# Fitting a helical minibinder to a histidine kinase surface

Exposed hydrocarbon mixed with charged and polar groups poses a chemical problem: a binder must cover the greasy parts without stranding their polar neighbors away from water. Here that surface belonged to an Alteromonas protein containing a signal transduction histidine kinase internal region domain.

Target: MERSPQAPDMVEKLAGLLRYTVYQGQKEQVSLADDVRYLQDYLALQSMRYTDDCHFQCTWPTRAERWQMPPLLLIIVLENAFKHGIEKAAKPCELKLALTLDDNLLVFECENPIGQNAQAPVDKGNSGLGLDNLRRSLSLQYANRHELLSEQRGTHWYTRLQMELTPC

Starting 66-residue minibinder: NDVRKLLKKAKKDLEKNVDAKTFERVMARVERELEKRGIDLDEFEDALEDILELLSPYINFLMRKR

Predicted structure:
Amino acid sequence: MERSPQAPDMVEKLAGLLRYTVYQGQKEQVSLADDVRYLQDYLALQSMRYTDDCHFQCTWPTRAERWQMPPLLLIIVLENAFKHGIEKAAKPCELKLALTLDDNLLVFECENPIGQNAQAPVDKGNSGLGLDNLRRSLSLQYANRHELLSEQRGTHWYTRLQMELTPC
Amino acid sequence: NDVRKLLKKAKKDLEKNVDAKTFERVMARVERELEKRGIDLDEFEDALEDILELLSPYINFLMRKR
Repeated sequence: MERSPQAPDMVEKLAGLLRYTVYQGQKEQVSLADDVRYLQDYLALQSMRYTDDCHFQCTWPTRAERWQMPPLLLIIVLENAFKHGIEKAAKPCELKLALTLDDNLLVFECENPIGQNAQAPVDKGNSGLGLDNLRRSLSLQYANRHELLSEQRGTHWYTRLQMELTPC
Repeated sequence: NDVRKLLKKAKKDLEKNVDAKTFERVMARVERELEKRGIDLDEFEDALEDILELLSPYINFLMRKR
């Protein structure tokens, strides 16, 4: 039974994702296009686990190859959405994700369902990727050039990260 | 099966010593074993959560260094 691309395709995506984490994750800057591809591969892998149970609505930016940023910041938001949202939510459910660029201004928005018996996404360090580390990293590297909002909106949790990027 | 045992050991090794060399070694071993076994789709799907969870300790490590 095939639910998306064939299993060999998914193993290749996983291998690429792992290699990116090892090698590109150590860099100070990567192209936004490369980090977007990382997110897309992560979503493709996650979609295998949730076929027919969850709908992923995603918007991706154009001209991402022109801009750079520190690697692996955006994945923290997305992993948080899965770990504390999708994985724990009543099914069927939906994930809305929009990554947009207006010149050098990157805006990343994520709406995930609130998990059953959960009160808020985890901001304190435990298993998984917490927003505390993201906030600290942004404060150190992008003090006056970012905004990070995370709040409950109705039955969903909303996260918005805004960053001023630099050109490649 | 043996994939889950591999992943549990990989997770333990990484949690014990979180650094770039350990992550690289652990991930290379996981990748090699998955390729060698020929992938059962159901087994891959069952293990995928555990595999993706291996990213978290290392990404957290990278963020702390920044």

All structures and binding outcomes were predictions, unsupported by experiment. Each mutant was made from the parent, the best design so far. Mutated positions belong to the binder, and their contact partners to the target.

## Y to A at position 58, R to L at position 64

Y58 rested on target T21, while R64 grazed R136. With these mutations introduced, predicted binding weakened, and the parent stayed. A58 hardly reached T21, and L64 still only grazed R136. Losing the ring's coverage may have been the cost.

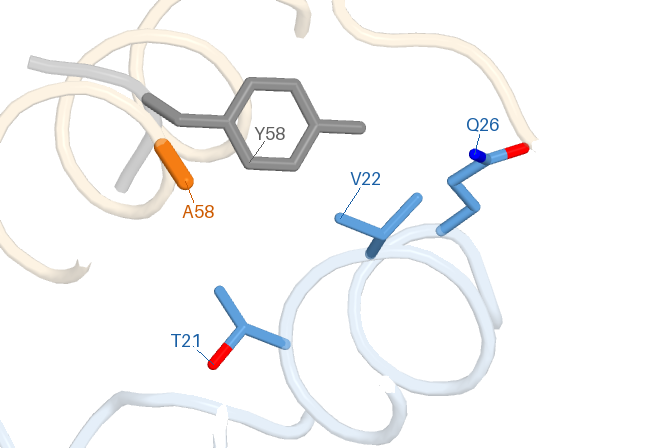
Y to A at position 58, old side chain gray and new orange, with target T21, V22 and Q26 in blue. Dashes in these pictures mark polar contacts in a single prediction; the description keeps to bonds found in a majority of the models.

## E to R at position 24, R to D at position 32, L to R at position 41

E24 touched target V22 and hydrogen-bonded to Y23, R32 had no steady partner, and L41 met A7 and M48. The predicted outcome was an improvement, making this the parent. R24 kept the packing without the hydrogen bond, D32 remained unpartnered, and R41 retained only M48. These contacts did not explain the gain.

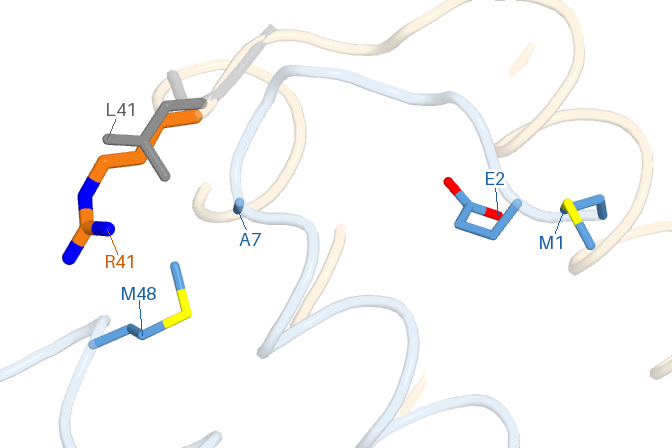
L to R at position 41, with target A7 and M48.

## L to E at position 34, L to I at position 55

L34 brushed target L14, and L55 lay against L17, T21 and Y42. Swapped into the parent, the pair severely impaired modelled binding and was dropped. E34 met V11, while I55 touched L17 and L18. A carboxylate against hydrocarbon, or isoleucine's different branching, could have been responsible.

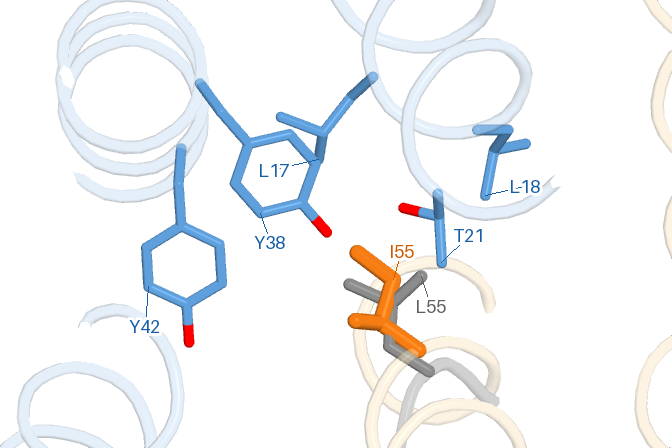
L to I at position 55, with target L17, L18, T21 and Y42.

## G to F at position 38, L to Q at position 62

G38, in a loop, had no steady contact; L62 covered target G25. Placed in the parent, these mutations shifted predicted binding sharply downward and were discarded. F38 found no partner, and Q62 met L72. Perhaps the loop needed glycine's flexibility, or the amide suited its nonpolar neighbor poorly.

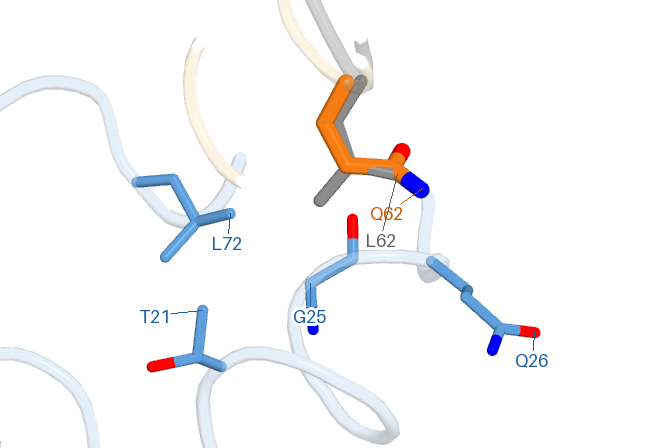
L to Q at position 62, with target G25 and L72.

## F to L at position 44, N to Q at position 60

F44 spanned target M10, V11, L14, L45 and M48, and N60 hydrogen-bonded to N133. Once both mutations were introduced, computed binding improved, and they were carried forward. L44 kept M10 and M48, Q60 preserved the bond, and binder L34 settled against target L14. A smaller hydrophobe may have let the helices seat better.

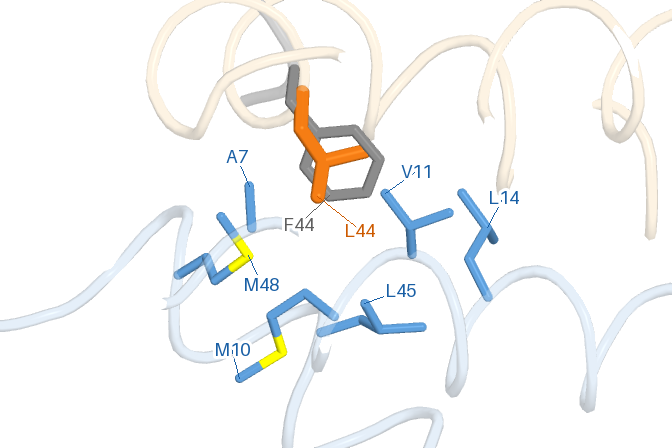
F to L at position 44, with target M10, L14 and M48.

## E to K at position 31, R to I at position 64

E31 touched target A15 and formed a salt bridge with R19; R64 had a backbone hydrogen bond with R136. The predicted result was a loss, so the parent stood. K31 kept only A15, and I64 leaned on N133. Lysine's positive charge near R19 was a plausible penalty.

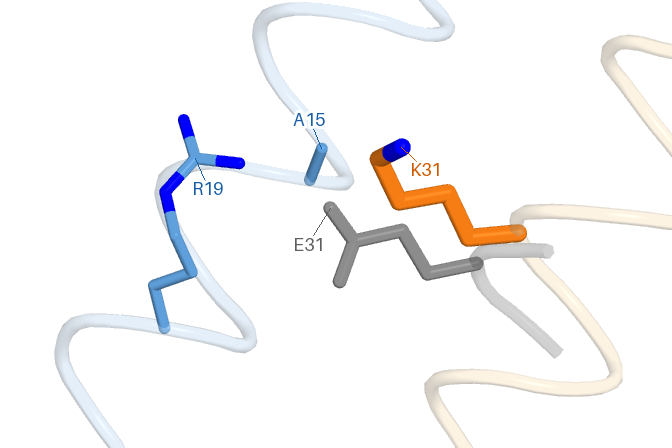
E to K at position 31, with target A15 and R19.

## V to A at position 26, E to A at position 31

V26 lacked a steady partner, while E31 met target A15 and paired with R19. Swapped in, the alanines boosted predicted binding and joined the parent. A26 stayed out of contact, A31 nestled among A15, L18 and R19, and binder D32 took up a bridge to R19. A small side chain probably fitted well while its neighbor supplied the charge.

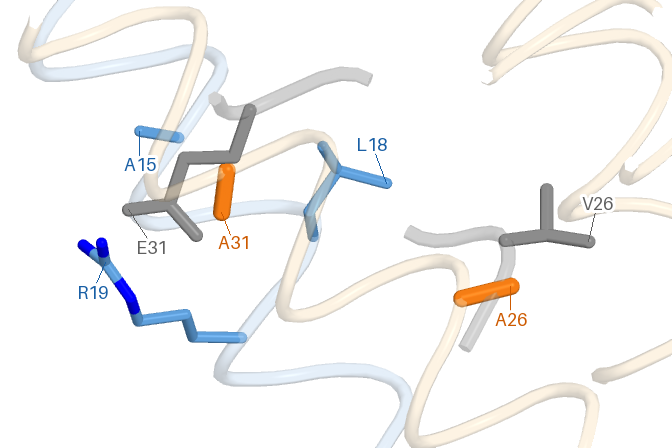
E to A at position 31 and V to A at position 26, with target A15, L18 and R19.

## I to L at position 51, M to Q at position 63

I51 touched target L14 and L18; M63 reached L73, I76, N133 and S137. In the parent, this pair moved modelled binding steeply downward and was not kept. L51 held the same partners, whereas Q63 retained only I76 and hydrogen-bonded to the L72 backbone. That bond may have been poor compensation for methionine's packing.

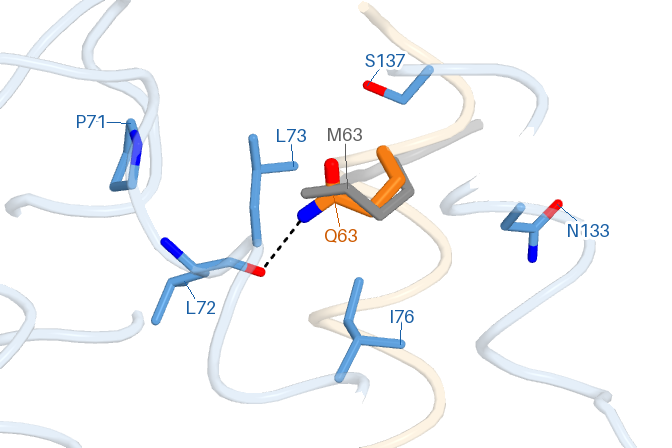
M to Q at position 63, with target L72, L73 and I76.

## M to L at position 27, I to V at position 51

M27 lay on target L18 and V22, and I51 on L14 and L18. With these mutations, predicted binding strengthened, giving a new parent. Both positions kept their partners, while binder L34 and L55 gained target V11 and L17, respectively. Compact hydrophobes apparently helped their neighbors pack.

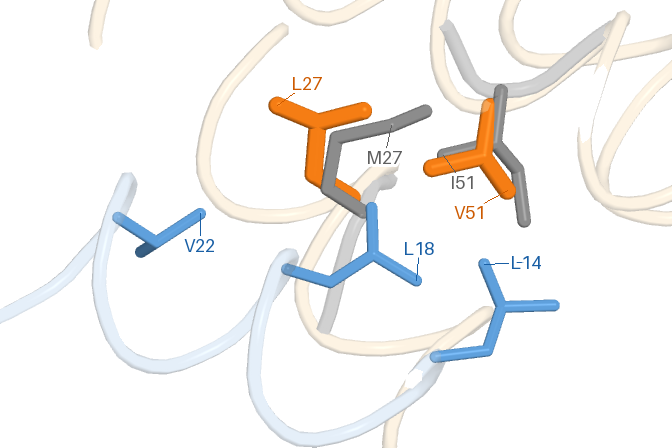
M to L at position 27 and I to V at position 51, with target L14, L18 and V22.

## E to D at position 35, R to Y at position 66

E35 touched target A15 and bridged to R19; R66 hydrogen-bonded to the G25 and P71 backbones. The computed outcome was weaker binding, and the parent remained. D35 kept the bridge but lost A15, while Y66 traded its bonds for contact with Q141. Either loss might have mattered.

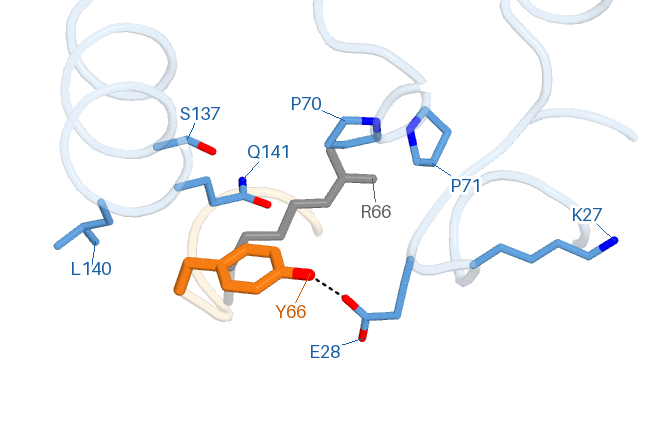
R to Y at position 66, with target P71 and Q141.

## D to L at position 32, L to V at position 34

D32 paired with target R19, and L34 covered V11, L14 and A15. Swapped in, these mutations greatly impaired predicted binding and were dropped. L32 had no steady contact, V34 reached only A15, and binder L27 and L55 lost target L18. Thinner hydrophobic packing likely contributed, possibly alongside the missing bridge.

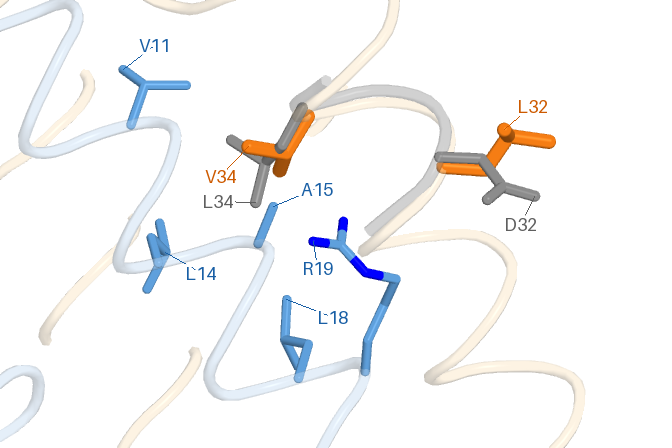
L to V at position 34 and D to L at position 32, with target V11, L14, A15 and R19.

## R to W at positions 24 and 66

R24 touched target V22 and hydrogen-bonded to Q26, while R66 held the G25 and P71 backbones. Placed in the parent, the tryptophans shifted expected binding very unfavorably and were discarded. W24 lay on V22 and Q26, and W66 on L73, S137 and Q141, without those bonds. Their bulk may have disturbed packing elsewhere.

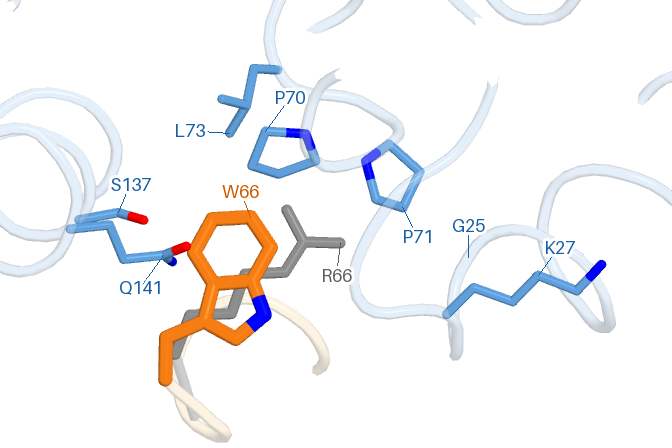
R to W at position 66, with target L73, S137 and Q141.

## D to K at position 32, R to S at position 37

D32 bridged to target R19, and R37 had no steady partner. With both mutations introduced, predicted binding stayed about the same, and the parent was retained. K32 merely brushed R19, as S37 did V11. The bridge seemed dispensable, perhaps because binder E35 also paired with R19. This pointed to position 34 in the earlier loss.

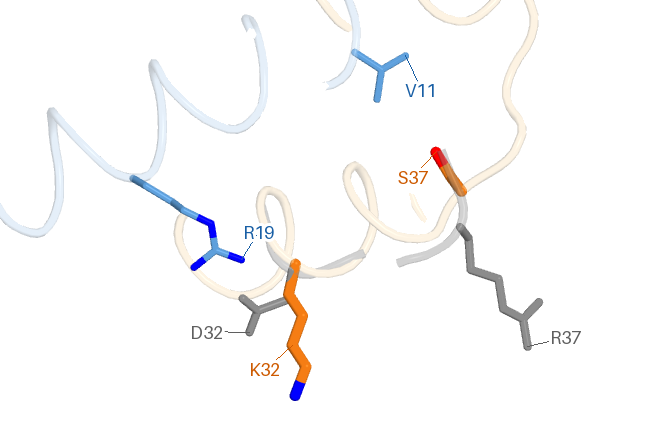
D to K at position 32 and R to S at position 37, with target V11 and R19.

## I to D at position 39, L to V at position 48

I39 grazed target V11, and L48 rested on L45 and R49. The outcome for modelled binding was a large loss, leaving the parent in place. D39 skimmed A7, V48 added L14, and binder L34 and L44 lost contacts. A charge beside the nonpolar patch may have unsettled it.

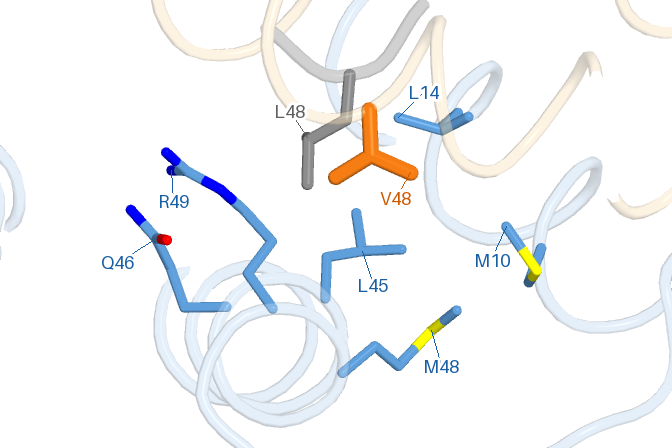
L to V at position 48, with target L14, L45 and R49.

## L to V at position 48, R to L at position 66

Again L48 touched target L45 and R49, and R66 bonded to G25 and P71. Swapped in, this pair scarcely altered predicted binding and was not adopted. V48 met L14, L45 and M48; L66 met S137 and Q141. Unless the effects cancelled, arginine's bonds were not essential, and D39 was the likelier problem in the preceding mutant.

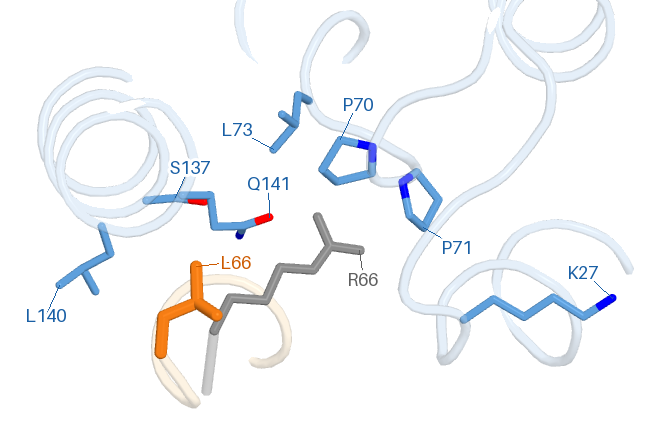
R to L at position 66, with target P71, S137 and Q141.

## E to A at position 35, S to V at position 56

E35 engaged target A15 and R19, while S56 hydrogen-bonded to E79 and K83. In the parent, these mutations pushed computed binding far lower and were dropped. A35 hardly reached its former partners, and V56 pressed against E79. Losing the salt bridge and crowding a charge with hydrocarbon could both have hurt.

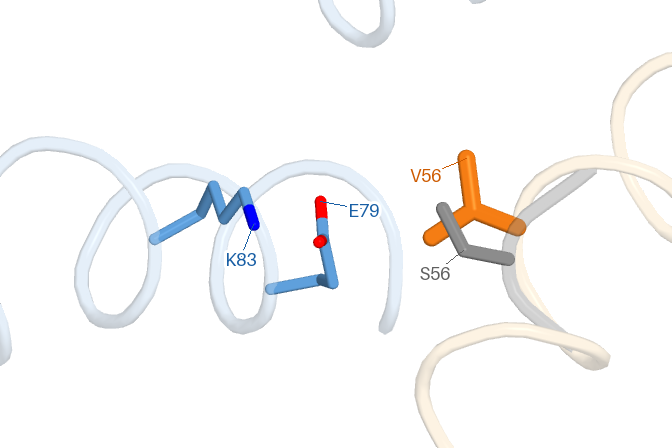
S to V at position 56, with target E79 and K83.

## R to T at position 24, R to L at position 41, E to V at position 45

R24 touched target V22 and bonded to Q26, R41 hydrogen-bonded to S4, and E45 skimmed M48 and R49. With all three introduced, predicted binding weakened greatly, so the parent stood. T24 kept only V22, L41 grazed A7 and M48, and V45 brushed M48. Lost hydrogen bonds offered a possible explanation.

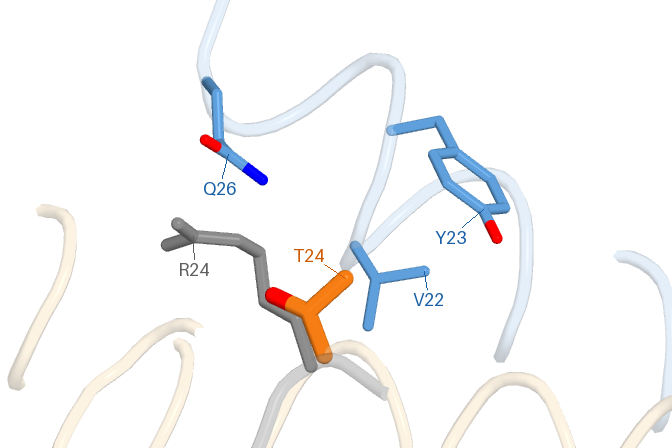
R to T at position 24, with target V22, Y23 and Q26.

## The final design and what this target wants

The best design, predicted to bind far better than the start, was the parent formed by M to L at position 27 and I to V at position 51. It also carried R24, A26, A31, D32, R41, L44 and Q60.

Final sequence: NDVRKLLKKAKKDLEKNVDAKTFRRALARVADELEKRGIDRDELEDALEDVLELLSPYIQFLMRKR

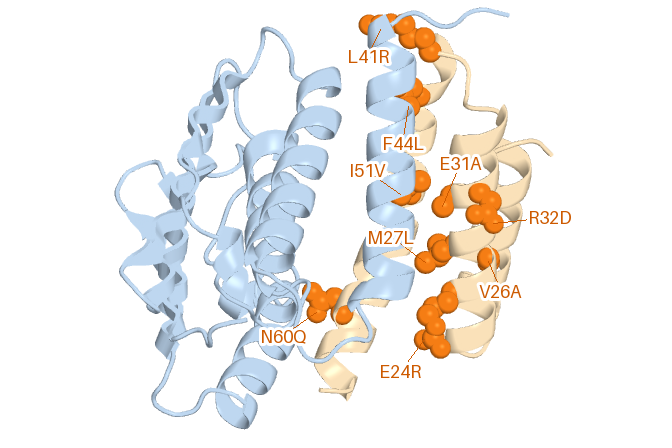
The final complex, target pale blue and binder pale orange, with side chains that differ from the start as orange spheres.

Because mutations always came together, preferences at single positions remained inferences. The predictions favored aliphatic side chains at binder positions 27, 34, 44, 48, 51 and 55, covering the target's surface around L14, L18 and L45, with I59, L62 and M63 extending that cover toward target G25 and I76. Fit seemed to matter more than size: leucine at 34 and 55, valine at 51, alanine at 31 and tyrosine at 58.

Among polar contacts, they favored binder E35 facing target R19, S56 bonding to E79 and K83, Q60 reaching N133, and arginines at 24 and 41. They disfavored acids at 34 and 39, lysine at 31, glutamine at 62 and 63, tryptophans at 24 and 66, and hydrocarbon in place of the hydroxyl at 56.